The target was a DUF664 domain-containing protein from Amycolatopsis.

Target sequence: MPDRWSEDLFDSPFAGGTTWDVAGHTVIGAIEPAMIPVLRQGSEAVVHSAEGRIAEHRSGGPAPWDGSTLRTPMIWRAIHRSVMDELRDPRVDAELTWSIRATHAEFLGQLPASGGVVRLDTAEQVEIWLHALYDHHLLAHEIVGKPLDELPEEPDGDCAMSMWCQHTMSKIGAAADRAKPPRG

Starting nanobody, numbered sequentially along the chain: QVQLQESGGGLEQPGGSLRLSCATSGVSFIKFFMGWYRQAPGKQRELVATFFRGRGTAYADFVEGRFTISRDNAKNTVYLQMNGLRPEDTAVYYCHALIWHLDQPGAERYWGQGTQVTVSS

Computed backbone of the complex, before any changes:
């Protein structure tokens, strides 16, 4: 399990793994207790940032996205570097911002209080988790300062979060591919 | 390996309707954007409509409420219902997806083969 996770990763809060499997149509997982506050704090920050940007749209629009890493909030810098020019359209930006806020709000509602079992009964819940974890992955890469298409060469605390997110998303995705469709 | 399979193009008269379909096949991926672009002869490819990040949608200004994007998650299919067709809607319509494969660090763009929509004058 930790073969890709060097011994240096065992000293980080992200060294714990996750277990994901399927029961019929349900994707079921277990999350290390130490990861819950990290995921919660990160998603709360995303919701707060998105709410601020939504308020800017209602007040006459946000400042234009210019690709600068110095003037753009961290999550938006990562998204801007990895997605299409469509995000420079204020209307697409507004809809995306609303969608990101909704995703993380729903994700926060599905996190267990302190760790334990997570049940994802619908494809929609799986999508919420995959999108929220991808945003955590983007934020972790932004902190480390490495491109998304480059694997970390040397583990550290920031690299461990990115690797944990990627590993967890891969396991959730594989379980979801094996899950049977819900009845109806 | 992700494949996009388009259908539903054809010939129509002004004011007519068409429904385009795009089915996604493959394993273990997240769809950030999934929707439709079009390209008329001699013009650049332009966004028509897209889903992004679950349920967000965006439409180009020229759609003017005539087209509706929808999806069926059980079939991994996105639809474009095109009503009130005009001769200027004549173009090749491309299914487009920005997809993250769960075993890779970043997202990749995928395009369908294109389906011709022709609206006679």
């Amino acid at each position: 399990m930790p073969d890709r996770w060097s011994e240096d990763l065992f000293d980080s809060p992200f060294a714990g793994g996750t277990t994901w499997d399927v029961a019929g149509h349900t994707v079921i997982g277990a999350i290390e207790p130490a990861m819950i506050p990290v995921l919660r704090q990160g998603s709360e920050a995303v919701v707060h940032s998105a709410e601020g940007r939504i308020a800017e749209h209602r007040s006459g629009g946000p400042a234009p996205w210019d690709g600068s890493t110095l003037r753009t909030p961290m999550i938006w810098r990562a998204i801007h570097r990895s997605v299409m020019d469509e995000l420079r359209d204020p209307r697409v930006d507004a809809e995306l911002t609303w969608s990101i806020r909704a995703t993380h709000a729903e994700f926060l509602g599905q996190l267990p209080a302190s760790g334990g079992v997570v049940r994802l009964d619908t494809a929609e819940q799986v999508e919420i988790w995959l999108h929220a974890l991808y945003d955590h992955h983007l934020l972790a890469h932004e902190i480390v300062g490495k491109p998304l298409d480059e694997l970390p060469e040397e583990p550290d605390g920031d690299c461990a979060m990115s690797m944990w997110c990627q590993h967890t998303m891969s396991k959730i995705g594989a379980a979801a591919d094996r899950a049977k469709p819900p009845r109806g | 390996q992700v494949q996009l399979q388009e259908s539903g193009g054809g010939l129509e008269q002004p004011g007519g309707s068409l429904r385009l379909s795009c089915a996604t096949s493959g394993v273990s991926f997240i769809k950030f954007f999934m929707g439709w672009y079009r390209q008329a002869p001699g013009k650049q490819r332009e966004l028509v409509a897209t889903f992004f990040r679950g349920r967000g949608t965006a439409y180009a200004d020229f759609v003017e409420g005539r087209f509706t994007i929808s999806r069926d998650n059980a079939k991994n299919t996105v639809y474009l219902q095109m009503n009130g067709l005009r001769p200027e809607d004549t173009a090749v319509y491309y299914c487009h997806a920005l997809i993250w494969h769960l075993d890779q660090p970043g997202a990749e763009r995928y395009w369908g083969q294109g389906t011709q929509v022709t609206v006679s004058s």

Every structure and binding outcome here came from computation, not measurement.

The first design changed Leu98 to Gln and Ala107 to Glu, both in the binder's CDR3. Once these were in the sequence, predicted affinity was higher. Leu98 had rested against the target's Val83, whereas Gln98 hydrogen-bonded to the backbone of neighboring Ser82. Ala107 had made no lasting contact, and Glu107 only grazed the target's Ser82 and Tyr134. The new hydrogen bond was a plausible source of the gain, but neither change was tested alone. The pair entered the baseline, the best design so far.

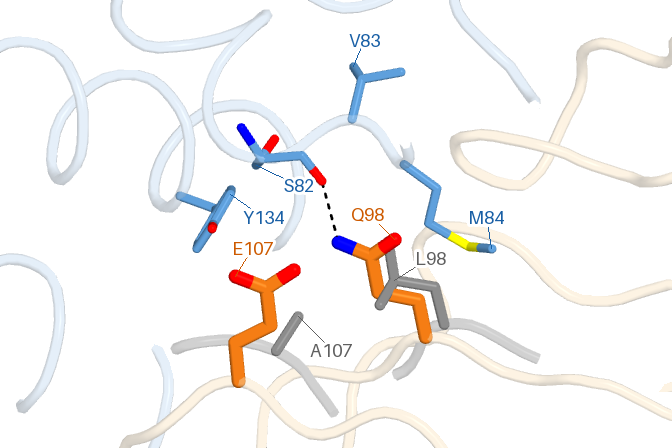
Leu98 to Gln and Ala107 to Glu near target Ser82, Val83, Met84 and Tyr134, with old side chains in gray, new ones in orange and target residues in blue. Dashes in these pictures mark polar contacts in a single prediction; the text goes by what most predictions agree on, which may be fewer bonds.

The next design changed Phe32 to Ser in CDR1. The short version: likely much worse binding. Phe32 had lain against the target's His131 and Tyr134, and with serine the complex could not be modelled reliably. A small polar side chain probably could not replace the phenyl ring against those aromatic residues. Phe32 stayed.

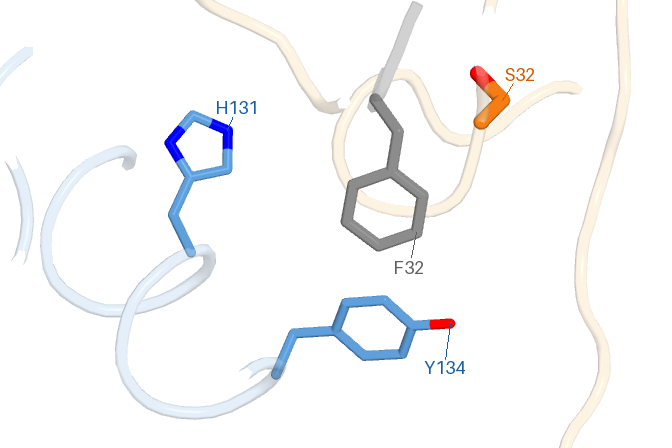
Phe32 to Ser, with target His131 and Tyr134.

One position earlier in CDR1, Lys31 was changed to Pro. The predicted effect on binding was neutral. Both residues only brushed the target's His131, so the lysine side chain apparently had little to give up. The baseline kept Lys31.

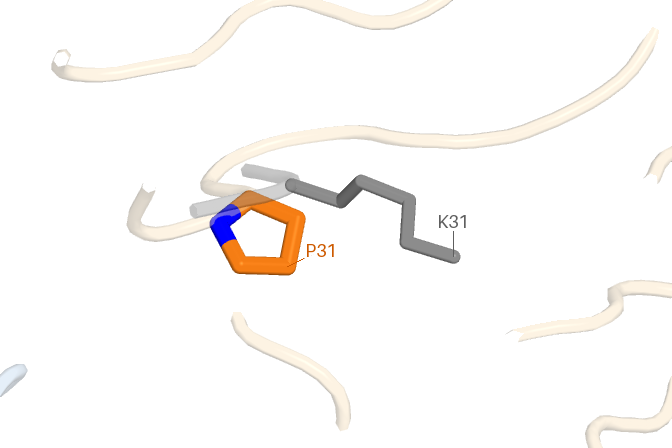
Lys31 to Pro, with no target residue near enough to draw.

Another design changed Leu102 to Arg and Asp103 to Asn in CDR3. With both in place, predicted affinity was lower. Leu102 had nestled against the target's Leu130 and Met169, with a backbone hydrogen bond to Ser170. Arg102 instead lay along Ser170, Gly173 and Ala174 and formed a salt bridge with Asp177. Binder position 103 made only glancing contacts either way. The salt bridge may not have repaid the lost hydrophobic contact, though the two changes could not be judged separately. Both were dropped.

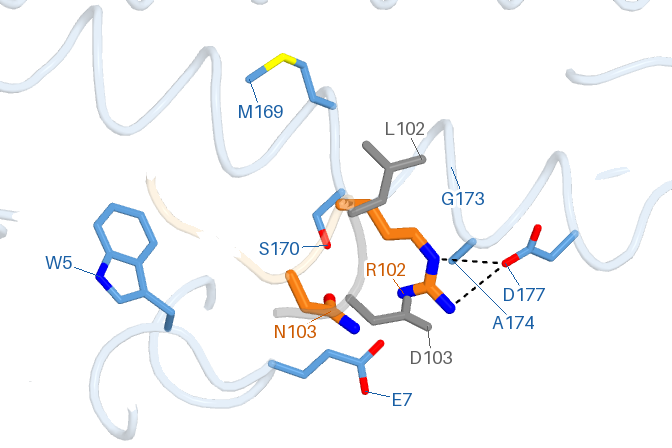
Leu102 to Arg and Asp103 to Asn, with target residues including Met169, Ser170, Gly173 and Asp177.

In CDR2, Gly54 was changed to Val. In short, better binding was predicted. Glycine had scarcely reached the target's Glu127, while valine fitted against Glu124, Glu127, Ile128 and His131 along one helix. Its compact, branched side chain probably filled space that glycine had left empty. Val54 joined the baseline.

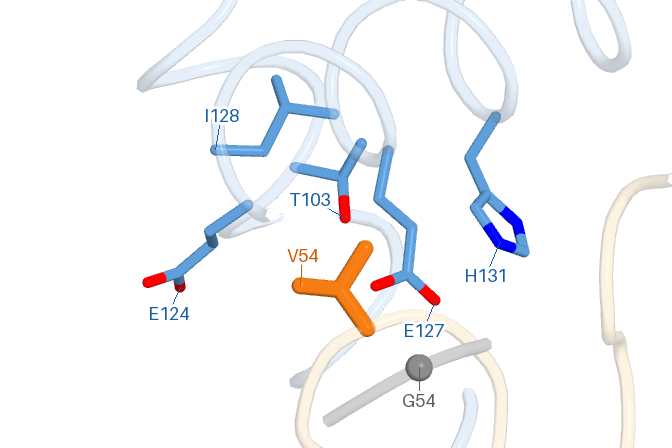
Gly54 to Val, with target Thr103, Glu124, Glu127, Ile128 and His131.

Next door in CDR2, Arg53 was changed to Gly. The computed effect on binding was detrimental. Arginine had stretched across the target's Leu96, Ile100 and His131 and formed a salt bridge with Asp135. Glycine kept only faint contact with Ser99 and His131, which suggested that this space between target helices needed filling. Arg53 stayed.

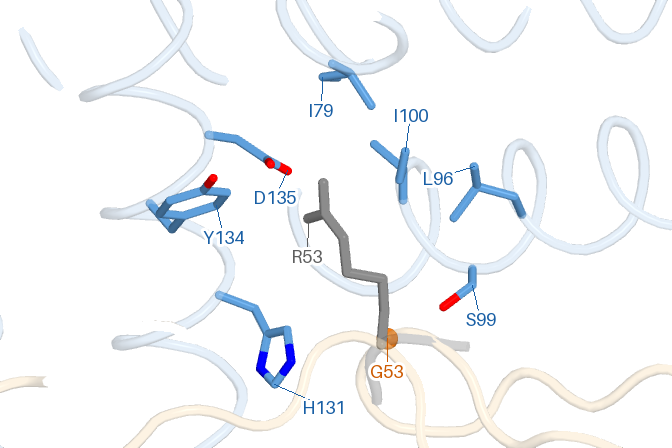
Arg53 to Gly, with target residues including Leu96, Ile100, His131 and Asp135.

The next design paired Phe32 to Trp in CDR1 with Leu102 to Asn in CDR3. Once both were in the sequence, modelled affinity was lower. Trp32 met the same target residues as phenylalanine, His131 and Tyr134. Asn102 made a backbone hydrogen bond to the target's Ser170 but lost leucine's contacts with Leu130 and Met169. A polar amide would be a poor partner for that nonpolar patch, though the bulkier ring at position 32 could also have been responsible. Neither change was kept.

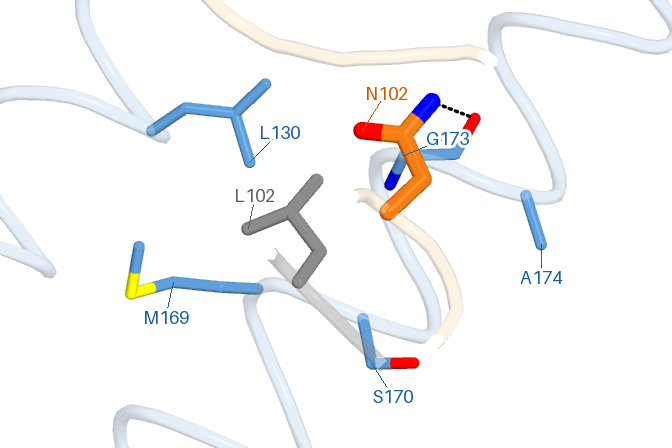
Leu102 to Asn, with target Leu130, Met169, Ser170, Gly173 and Ala174.

Back in CDR2, Arg55 was changed to Gly. The short version: likely far weaker binding. Arg55 had formed salt bridges with the target's Glu106 and Glu124, and the glycine variant gave no trustworthy model of the complex. A positive charge linking those two acidic residues probably helped anchor the loop, and a second glycine beside Gly56 may also have loosened it. The baseline kept Arg55.

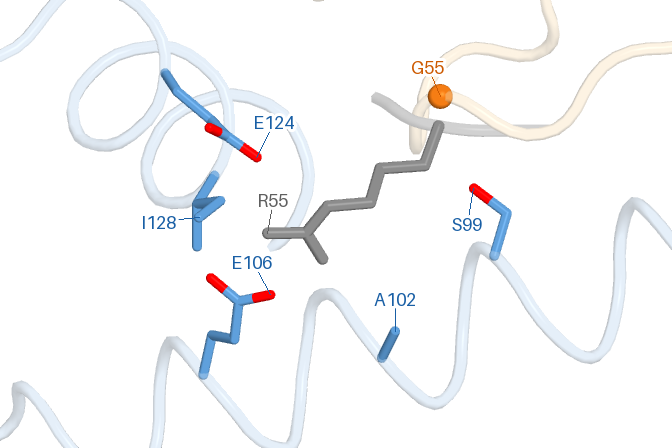
Arg55 to Gly, laid onto the baseline's pose, with target residues including Ser99, Glu106 and Glu124.

Further along CDR2, Thr57 was changed to Ile. The effect on predicted binding was neutral. Threonine and isoleucine both merely skimmed the target's Glu95, so the extra hydrophobic surface seemed to find nothing to cover. Thr57 stayed.

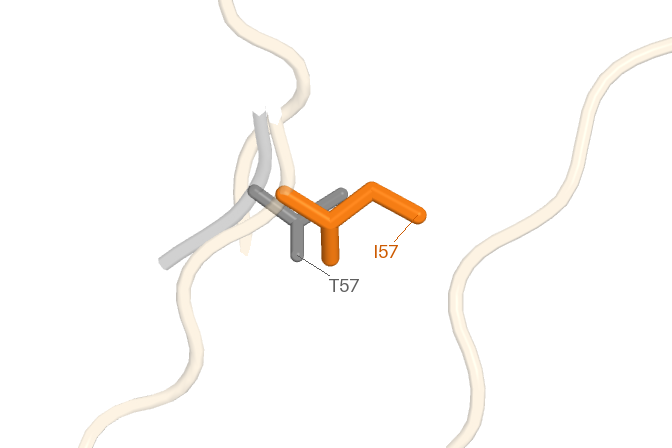
Thr57 to Ile, with no target residue within drawing range.

Another CDR2 design changed Arg53 to His. With histidine in the sequence, predicted affinity was about the same. The salt bridge to the target's Asp135 disappeared, but the ring kept the contacts with Leu96, Ile100 and His131, reached Thr103 and hydrogen-bonded to Ser99. Set beside the glycine result, this suggested that the salt bridge was replaceable if the side chain filled the space and offered another polar contact. The baseline retained Arg53.

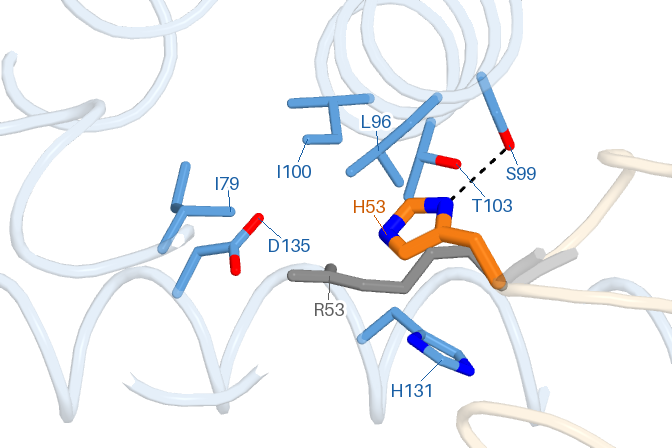
Arg53 to His, with target residues including Leu96, Ser99, Ile100, Thr103, His131 and Asp135.

In CDR3, Gly106 was changed to Tyr. In brief, binding was predicted not to change. Glycine had been at the fringe of the target's Asp149, and tyrosine found no consistent partner, so its large ring apparently added nothing to the interface. Gly106 stayed.

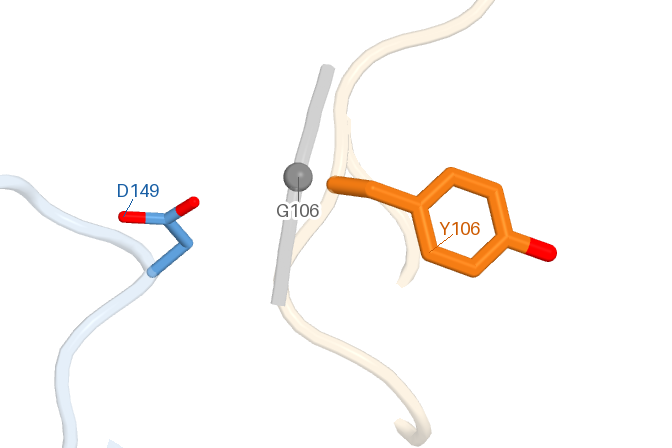
Gly106 to Tyr, with target Asp149.

The next design changed Phe52 to Val in CDR2. The predicted effect on binding was strongly favorable. Phenylalanine had leaned on the target's Val92, Glu95 and Leu96. Valine gave up Val92, kept the other two and gained a backbone hydrogen bond to Ser99. Nearby, the backbones of binder Val54 and Thr57 formed hydrogen bonds to the target's Ser99 and Glu95, respectively, and binder Arg53 added one to His131. The smaller side chain probably let the whole loop settle closer to the target helix. Val52 joined the baseline.

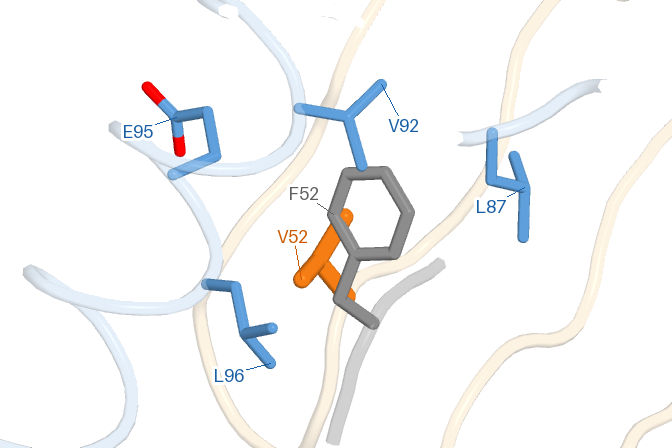
Phe52 to Val, with target Leu87, Val92, Glu95 and Leu96.

Also in CDR2, Ala58 was changed to Ile. Once it was in the sequence, computed affinity was essentially unchanged. Alanine had touched the target's Val92, and isoleucine extended that contact to Arg91 and Glu95. The contacts did not explain why the wider footprint brought no gain. Ala58 stayed.

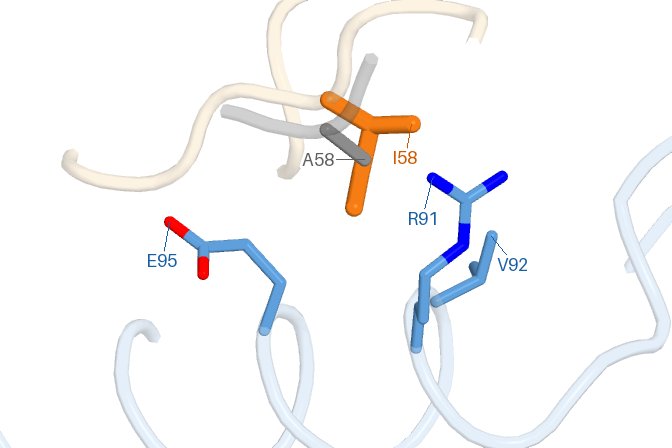
Ala58 to Ile, with target Arg91, Val92 and Glu95.

A further CDR2 design changed Arg53 to Ala. The short version: likely worse binding. Arginine had bonded to the target's His131 and Asp135 while covering Leu96 and Ile100, whereas alanine only grazed Leu96, Ser99 and His131. The backbone hydrogen bond from binder Val52 to target Ser99 also disappeared. Like glycine, and unlike histidine, alanine seemed too small for the space. Arg53 was kept.

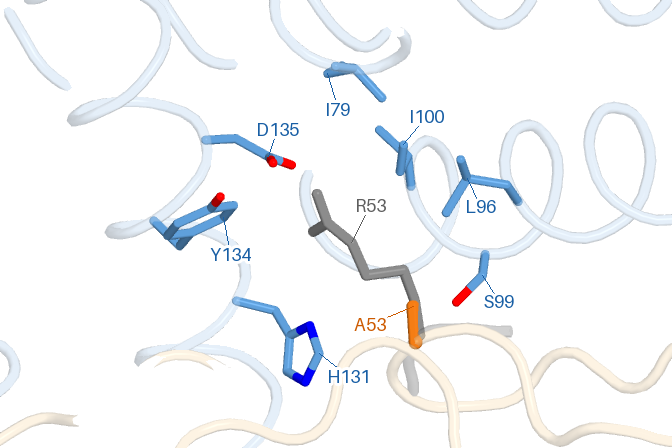
Arg53 to Ala, with target residues including Leu96, Ser99, Ile100, His131 and Asp135.

Phe32 to Trp in CDR1 was then combined with Leu102 to Ile in CDR3. The modelled effect on binding was detrimental. In this baseline Phe32 sat against the target's Tyr134, and Trp32 also reached Ile79, Val83, Leu96 and Leu138. Ile102 preserved leucine's contacts with the target's Leu130 and Met169 and added Ser170. However, binder Val54 and Arg55 lost their backbone hydrogen bonds to target Ser99. The larger ring may have shifted CDR2, but isoleucine's different branching could not be ruled out. Both changes were dropped.

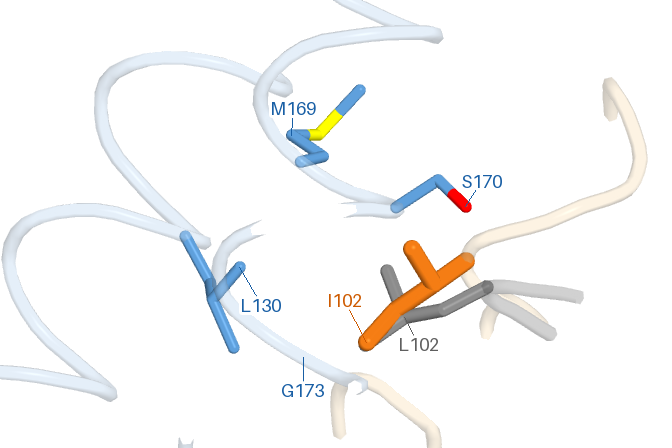
Leu102 to Ile, with target Leu130, Met169, Ser170 and Gly173.

The best design overall carried Phe52 to Val, Gly54 to Val, Leu98 to Gln and Ala107 to Glu. It was predicted to bind far better than the starting nanobody, with a confidently modelled interface.

Final sequence: QVQLQESGGGLEQPGGSLRLSCATSGVSFIKFFMGWYRQAPGKQRELVATFVRVRGTAYADFVEGRFTISRDNAKNTVYLQMNGLRPEDTAVYYCHAQIWHLDQPGEERYWGQGTQVTVSS

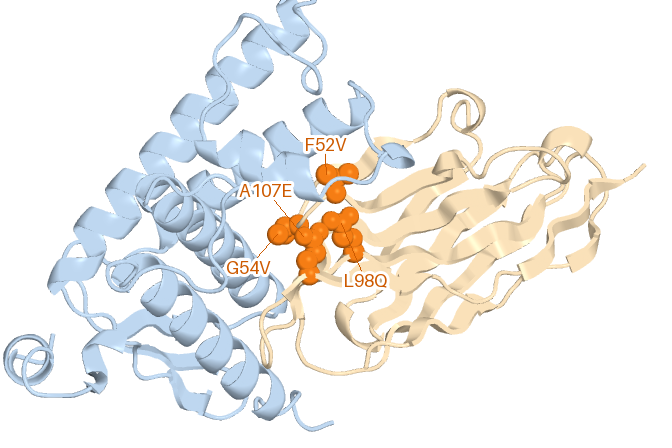
The whole final complex, with the target in pale blue, the binder in pale orange and the side chains that differ from the start as orange spheres.

Against this target, the predictions favored a CDR2 fitted closely to the helices, with its backbone hydrogen-bonded to the target's Glu95 and Ser99. That meant compact valines at binder positions 52 and 54, a sizeable polar residue at 53 (arginine or histidine) against the target's Leu96, Ile100 and His131, and arginine at 55 for Glu106 and Glu124. Outside CDR2, they favored phenylalanine at 32 against the target's Tyr134 and, on evidence from paired changes only, leucine at 102 against Leu130 and Met169 and glutamine at 98 for the Ser82 backbone. Framework salt bridges to the target's Glu86, Arg91 and Glu127 were also present in the final model but were never tested.

The predictions argued against serine at binder position 32, glycine or alanine at 53, glycine at 55 and the bulky phenylalanine at 52. Tryptophan at 32 and replacements for Leu102 fared worse in every combination tried, while the changes at 31, 57, 58 and 106 offered no predicted gain.